Mutating a minibinder against a Kribbella transglutaminase superfamily protein

The target is a transglutaminase superfamily protein from Kribbella sp. VKM Ac-2568, possibly a single domain of it.

Target sequence: MSVTETSAPADIETTLREKILAMPSSTLDEYRERLETKGWSPDTMHRDFRAQCPVDAAPSHGQCGVSSFWLIEKLQVDHGLEAAYCYGDVLSAEDRSPIVARHCWVEVGGADDPDRVIVDVTWDQVRGLNRASVLREPHADLMTHESIDYAARIRLSRDELSTDPSFWDRFILLKEALREDVSDLST

Starting binder sequence: MEELEKYLRKLSDDEFKEFFEDHIDKVVEETGVDVSKTKKKAPEAYEIWLLIMRLMKERGIDF

This is the structural model for those sequences.
Amino acid sequence: MSVTETSAPADIETTLREKILAMPSSTLDEYRERLETKGWSPDTMHRDFRAQCPVDAAPSHGQCGVSSFWLIEKLQVDHGLEAAYCYGDVLSAEDRSPIVARHCWVEVGGADDPDRVIVDVTWDQVRGLNRASVLREPHADLMTHESIDYAARIRLSRDELSTDPSFWDRFILLKEALREDVSDLST
Amino acid sequence: MEELEKYLRKLSDDEFKEFFEDHIDKVVEETGVDVSKTKKKAPEAYEIWLLIMRLMKERGIDF
């Protein structure tokens, strides 16, 4: 018997949050390692960021969008975990000043849920090279513990992403570098 | 919608990106961040979103 009562819509989002929180950190670290060592190239980098690449740019510079798209696909394919793609700004919770503008990340859970889980495999852009490269925290905990607000301006489901052609060129190149089939739905 | 498309096609890439950023900020204030909620609650804003996405592809830019 289930320890907690389940009901369809609320339990789905709770189940998804529990699943991502229970995922071993090594799984997400392996995803980041594959992206960094095999996937990313100047060609997968966002055009604007490629044009403006500081000498001391984080390893993930310009890669947050393509990496978030790839991560959503991996979470669905490998774990059956539905997630959302977010575009927006990472802000100081104290004064709302931008820490990272035009950032992309992944969320698990409902858009209005303060406990939705932020997953960012490009976190080195936010807190620099001396911090972990992968973030997995409930949004409310980031507000409290890091004074950071991942403030989404657009949120897209996987289905909505797959119909948005603006990401496909860089994503295709990423998949090719990782030797993955872009159209492989048999797995 | 044809008049808006003609206007947007005349913009530079930087001006077009600014239009995009302004549009999504207005949409967030009205319907929140979920594009699916925008489709239901503000179908005209959603049509503008679709136009923007199509023009982004033609320009070779993304977000």

All structures and outcomes here are computed predictions, not laboratory measurements.

1. What does K17R do in the binder's second helix? The mutant ranks better and becomes the parent sequence. Arginine keeps lysine's salt bridge to target D48 but no longer sits near the like charge of target R47. It lies against target R102 instead, where contact between the flat arginine groups may offset their repulsion.

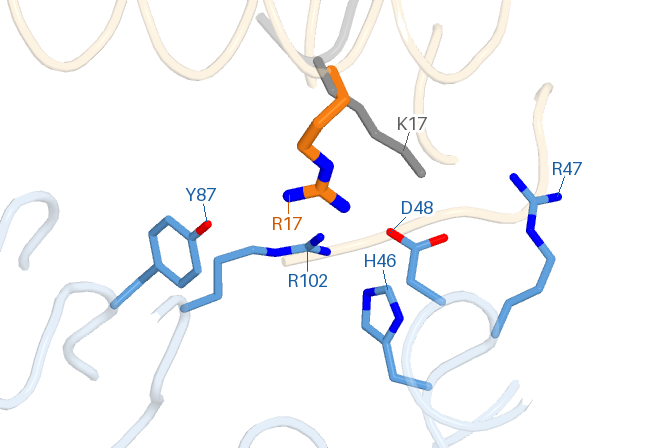
K17R, with the old side chain in gray, the new one in orange, and target H46, R47, D48, Y87 and R102 in blue. Each close-up shows one of several predicted models, with close polar atoms joined by dashes; a bond that most other predictions lack is treated as absent in the text.

2. How does V33P fare in the loop after that helix? It is predicted to stabilize the complex and is carried forward. Like valine, proline rests against target A152, R153 and I154 and forms a backbone hydrogen bond with target R155. Since it gains no contact, its ring may help by holding the loop in a suitable shape.

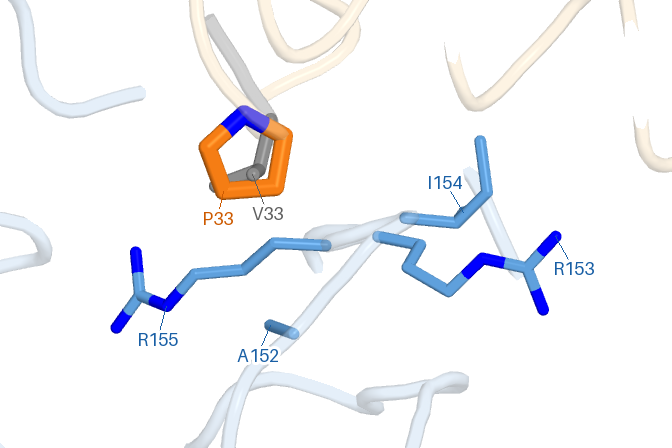
V33P beside target A152, R153, I154 and R155.

3. What happens when V28W enlarges a side chain in the second helix? The modelled interaction gets weaker, so valine stays. Valine touches target R153, while tryptophan also reaches target I154. The added contact does not explain the decline, though the large ring may fit awkwardly.

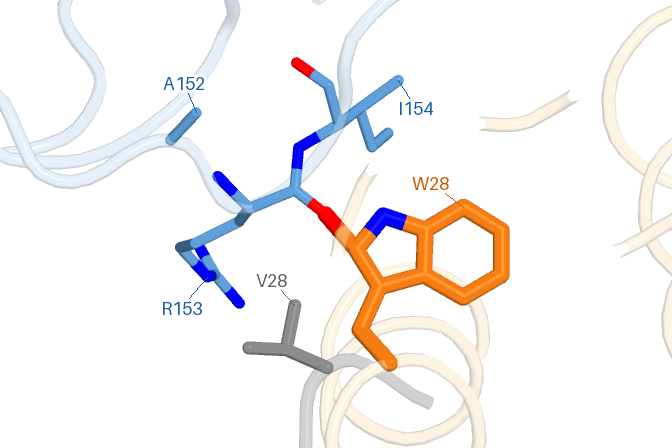
V28W beside target A152, R153 and I154.

4. What comes of combining R17K, I24L, P33E and K40D? The mutant ranks worse and is dropped. The binder shifts: K17 lacks arginine's contact with target R102, and E33 loses proline's hold on the target strand from A152 to R155. L24 keeps isoleucine's partners, and position 40 stays clear of the target. Losing the strand pairing is a plausible cause, but no mutation is isolated.

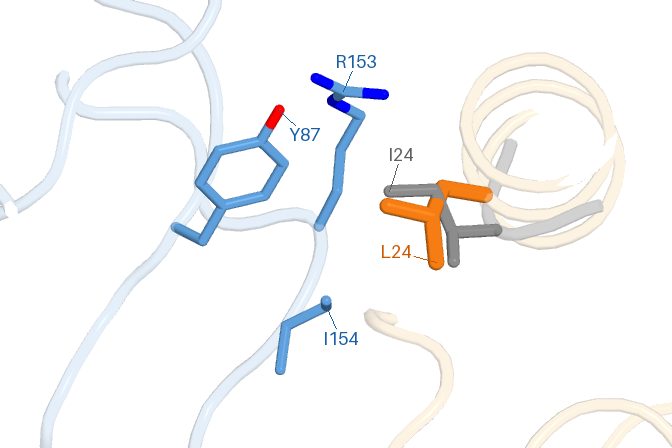
I24L beside target Y87, R153 and I154.

5. How do I24L, K37S, K41L and K57Y compare with the parent sequence? They are predicted to destabilize the complex greatly, and none is kept. Serine gives up K37's salt bridge to target D112, and binder V35 loses its backbone bond to target R155 and its contact with target L156. Y57 gains contact with target F167, apparently too little to compensate.

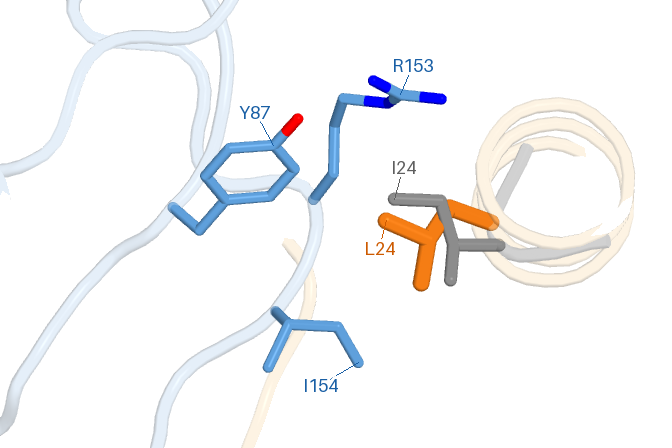
I24L with target Y87, R153 and I154.

6. What is the effect of V28R, S36V, K41S and F63Y? The ranking is about the same, and the parent sequence stands. Y63 hydrogen bonds to target D164 and touches F167, but loses phenylalanine's contact with target Y85 and its backbone bonds to H46 and R102. R28 still meets target R153, now as a like charge. Gains and losses may cancel.

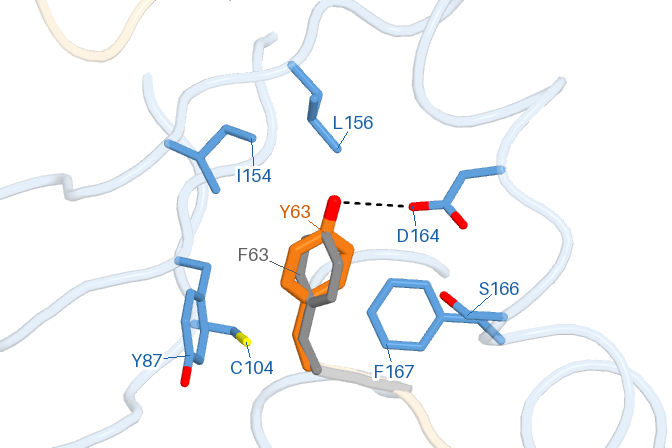
F63Y among target Y87, I154, L156, D164 and F167.

7. Where do E21V, I24L, P33G and D34E lead? The mutant ranks far worse and is set aside. It cannot be placed reliably on the target, so its contacts are unknown. In the parent sequence, E21 hydrogen bonds to target Y87 and forms a salt bridge with target R153. Valine's side chain can do neither, and glycine may loosen the loop.

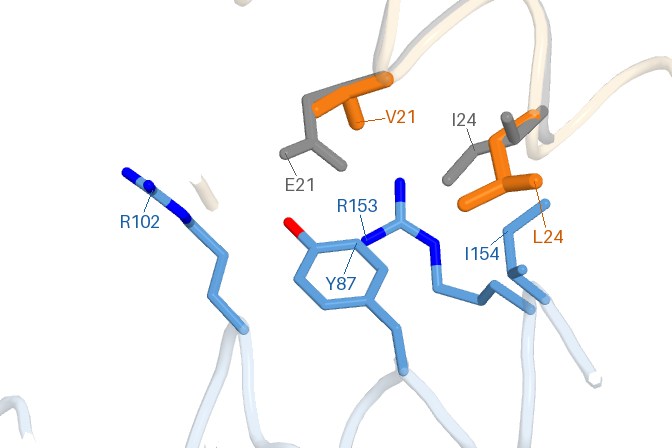
E21V and I24L laid onto the parent's pose, beside target Y87, R102, R153 and I154.

8. What about E21K, D25V, V28Q and F63Y? The modelled interaction gets much weaker, with no dependable binding position, and the parent sequence stays. Binder E21 and D25 both paired with target R153, so reversing one charge and removing the other probably matters. F63Y is a less likely cause, having been tolerated in mutant 6.

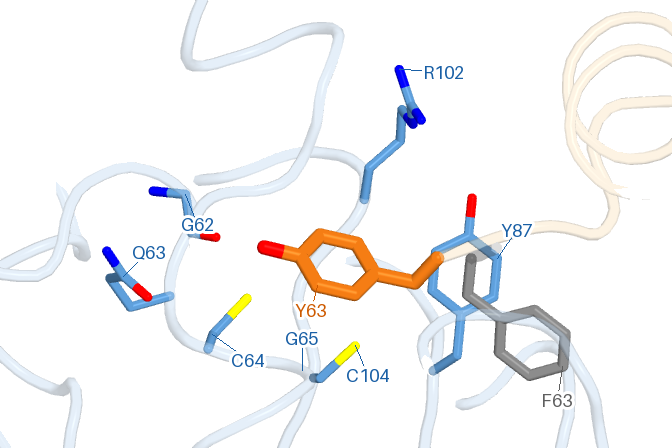
Binder mutation F63Y with target G62, Q63, C64, G65, Y87, R102 and C104.

9. How does the binder respond to R9K, R17K, P33V and W49F? It ranks far worse, and the mutations are discarded. K17 loses contact with target R102, V33 lacks proline's contact with target I154, and binder F20 leaves target Y87. F49 touches target L156 as tryptophan did. Undoing two individually favorable mutations probably contributes, though the other two may also play a part.

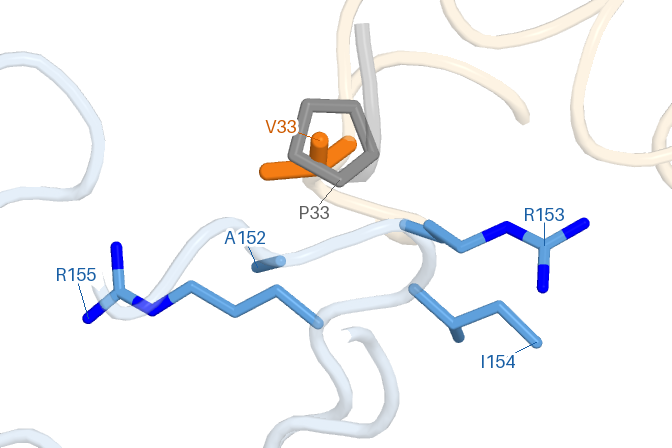
P33V beside target A152, R153, I154 and R155.

10. What follows from I24A, D25P, I61R and D62E? The set is predicted to destabilize the complex severely and is not adopted. The binder's placement is uncertain, leaving only the old contacts as clues. Alanine offers less surface to target Y87, R153 and I154, while proline removes an acid facing target R153 and may distort the helix. R61 could also repel target R47.

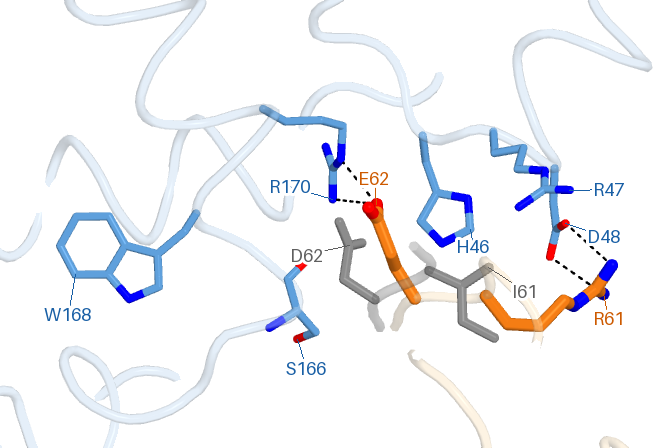
D62E and I61R with target H46, R47, D48, S166, W168 and R170.

11. What do D22N, V35Q, E44K and I61T do together? The modelled interaction gets stronger, and all four enter the parent sequence. Q35 preserves valine's contacts with target I154 and L156 and its backbone bond to R155. T61 only grazes target H46 and R47, and positions 22 and 44 make no lasting contact. Elsewhere, binder R17 gains a hydrogen bond to target H46, and binder M53 meets target F167. These may help, but no single mutation can take the credit.

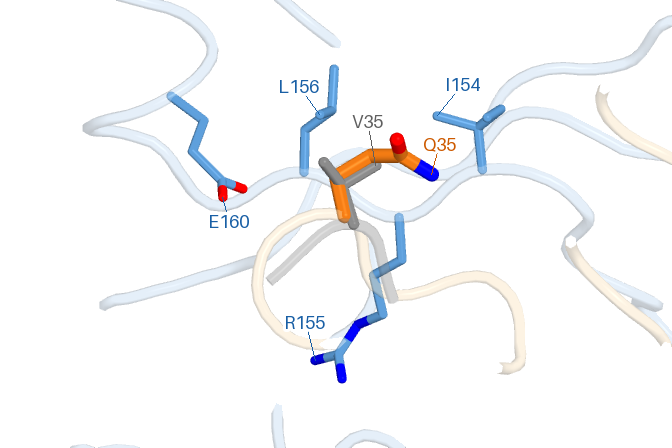
V35Q beside target I154, R155, L156 and E160.

12. Does G60A, in the binder's tail, change the ranking? It stays about level, and glycine is retained. Alanine only brushes target R47, as glycine does, so its methyl group seems to add little. Binder K57 loses contact with target F167 at no evident cost.

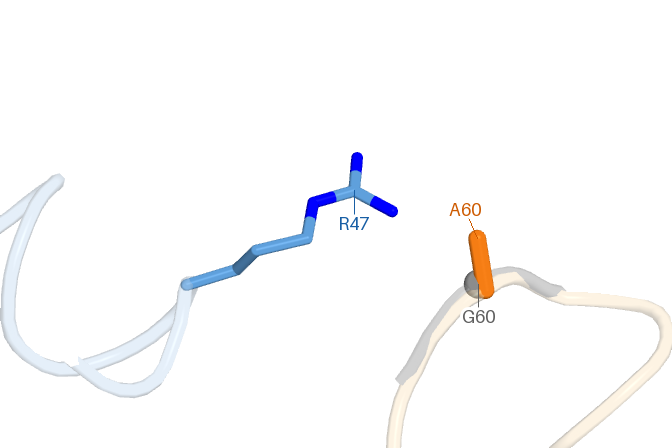
G60A beside target R47.

13. How does G60T fare? The modelled interaction is essentially unchanged, and the parent sequence is kept. Threonine also just skims target R47, and binder K57 again leaves target F167. Position 60 appears to tolerate small side chains without benefiting from them.

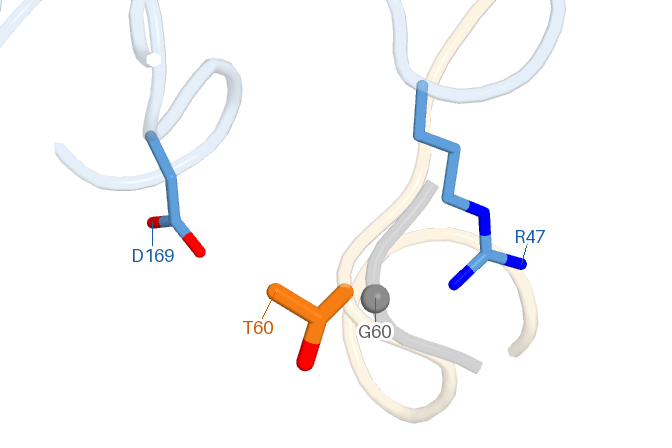
G60T with target R47 and D169.

14. What results from F20V, E21D, D25S and D62N? The mutant ranks far worse and is dropped. V20 loses phenylalanine's contact with target Y87, S25 loses the salt bridge to target R153, and N62 offers target R170 a hydrogen bond in place of a salt bridge. D21 still bonds to target Y87 and R153, but binder Q35 loses its backbone bond to target R155. The losses probably add up.

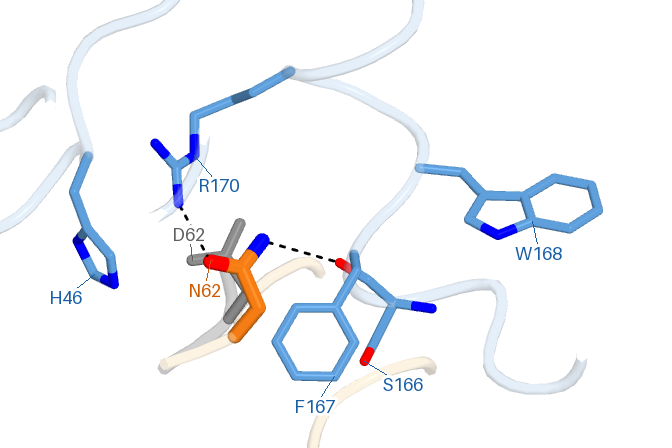
D62N among target H46, S166, F167, W168 and R170.

15. How do I24V, K40R, K57E and D62G affect the complex? They are predicted to destabilize it and are not kept. The shorter V24 no longer reaches target Y87, and E57 cannot keep lysine's salt bridge to target D169. G62 retains a backbone bond to target H46 but loses the salt bridge to R170 and the contact with W168. Any of these could contribute.

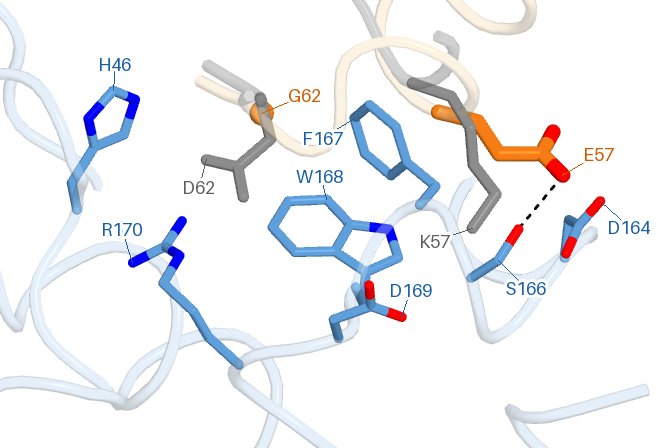
K57E and D62G with target H46, S166, F167, W168, D169 and R170.

The best design overall is mutant 11, which carries K17R, D22N, V33P, V35Q, E44K and I61T and ranks far better than the starting binder.

Final binder sequence: MEELEKYLRKLSDDEFREFFENHIDKVVEETGPDQSKTKKKAPKAYEIWLLIMRLMKERGTDF

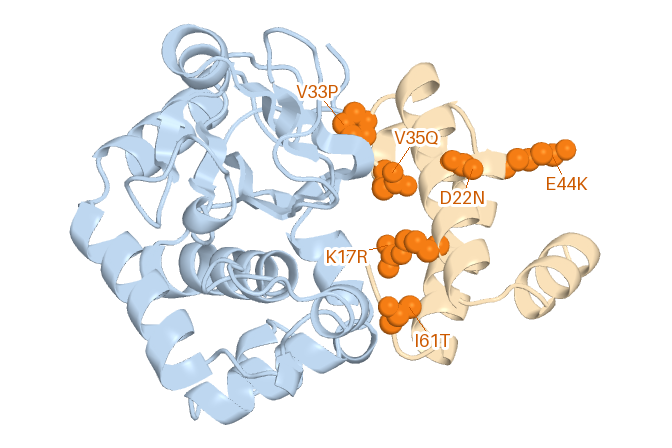
The final complex, with the target in pale blue, the binder in pale orange, and side chains that differ from the start as orange spheres.

What does this target want from a binder? The predictions favor hydrophobic side chains over target Y85, Y87, I154, L156 and F167, supplied by binder F20, I24, W49, M53 and F63. They also favor backbone pairing with target R155 through binder positions 33 and 35. The clearest preferences, each from a single mutation, are proline over valine at 33, arginine over lysine at 17, and valine over tryptophan at 28.

Around that patch, the favored designs match the target's charges. The binder's acids D13, E21, D25 and D62 face target R47, R102, R153 and R170, while its basic R17, K37 and K57 pair with target D48, D112 and D169, respectively. The predictions argue against removing or reversing the charges at binder positions 21, 25, 37, 57 and 62, shrinking F20, replacing I24, or disturbing the strand pairing, although these warnings all come from mutations made in combination.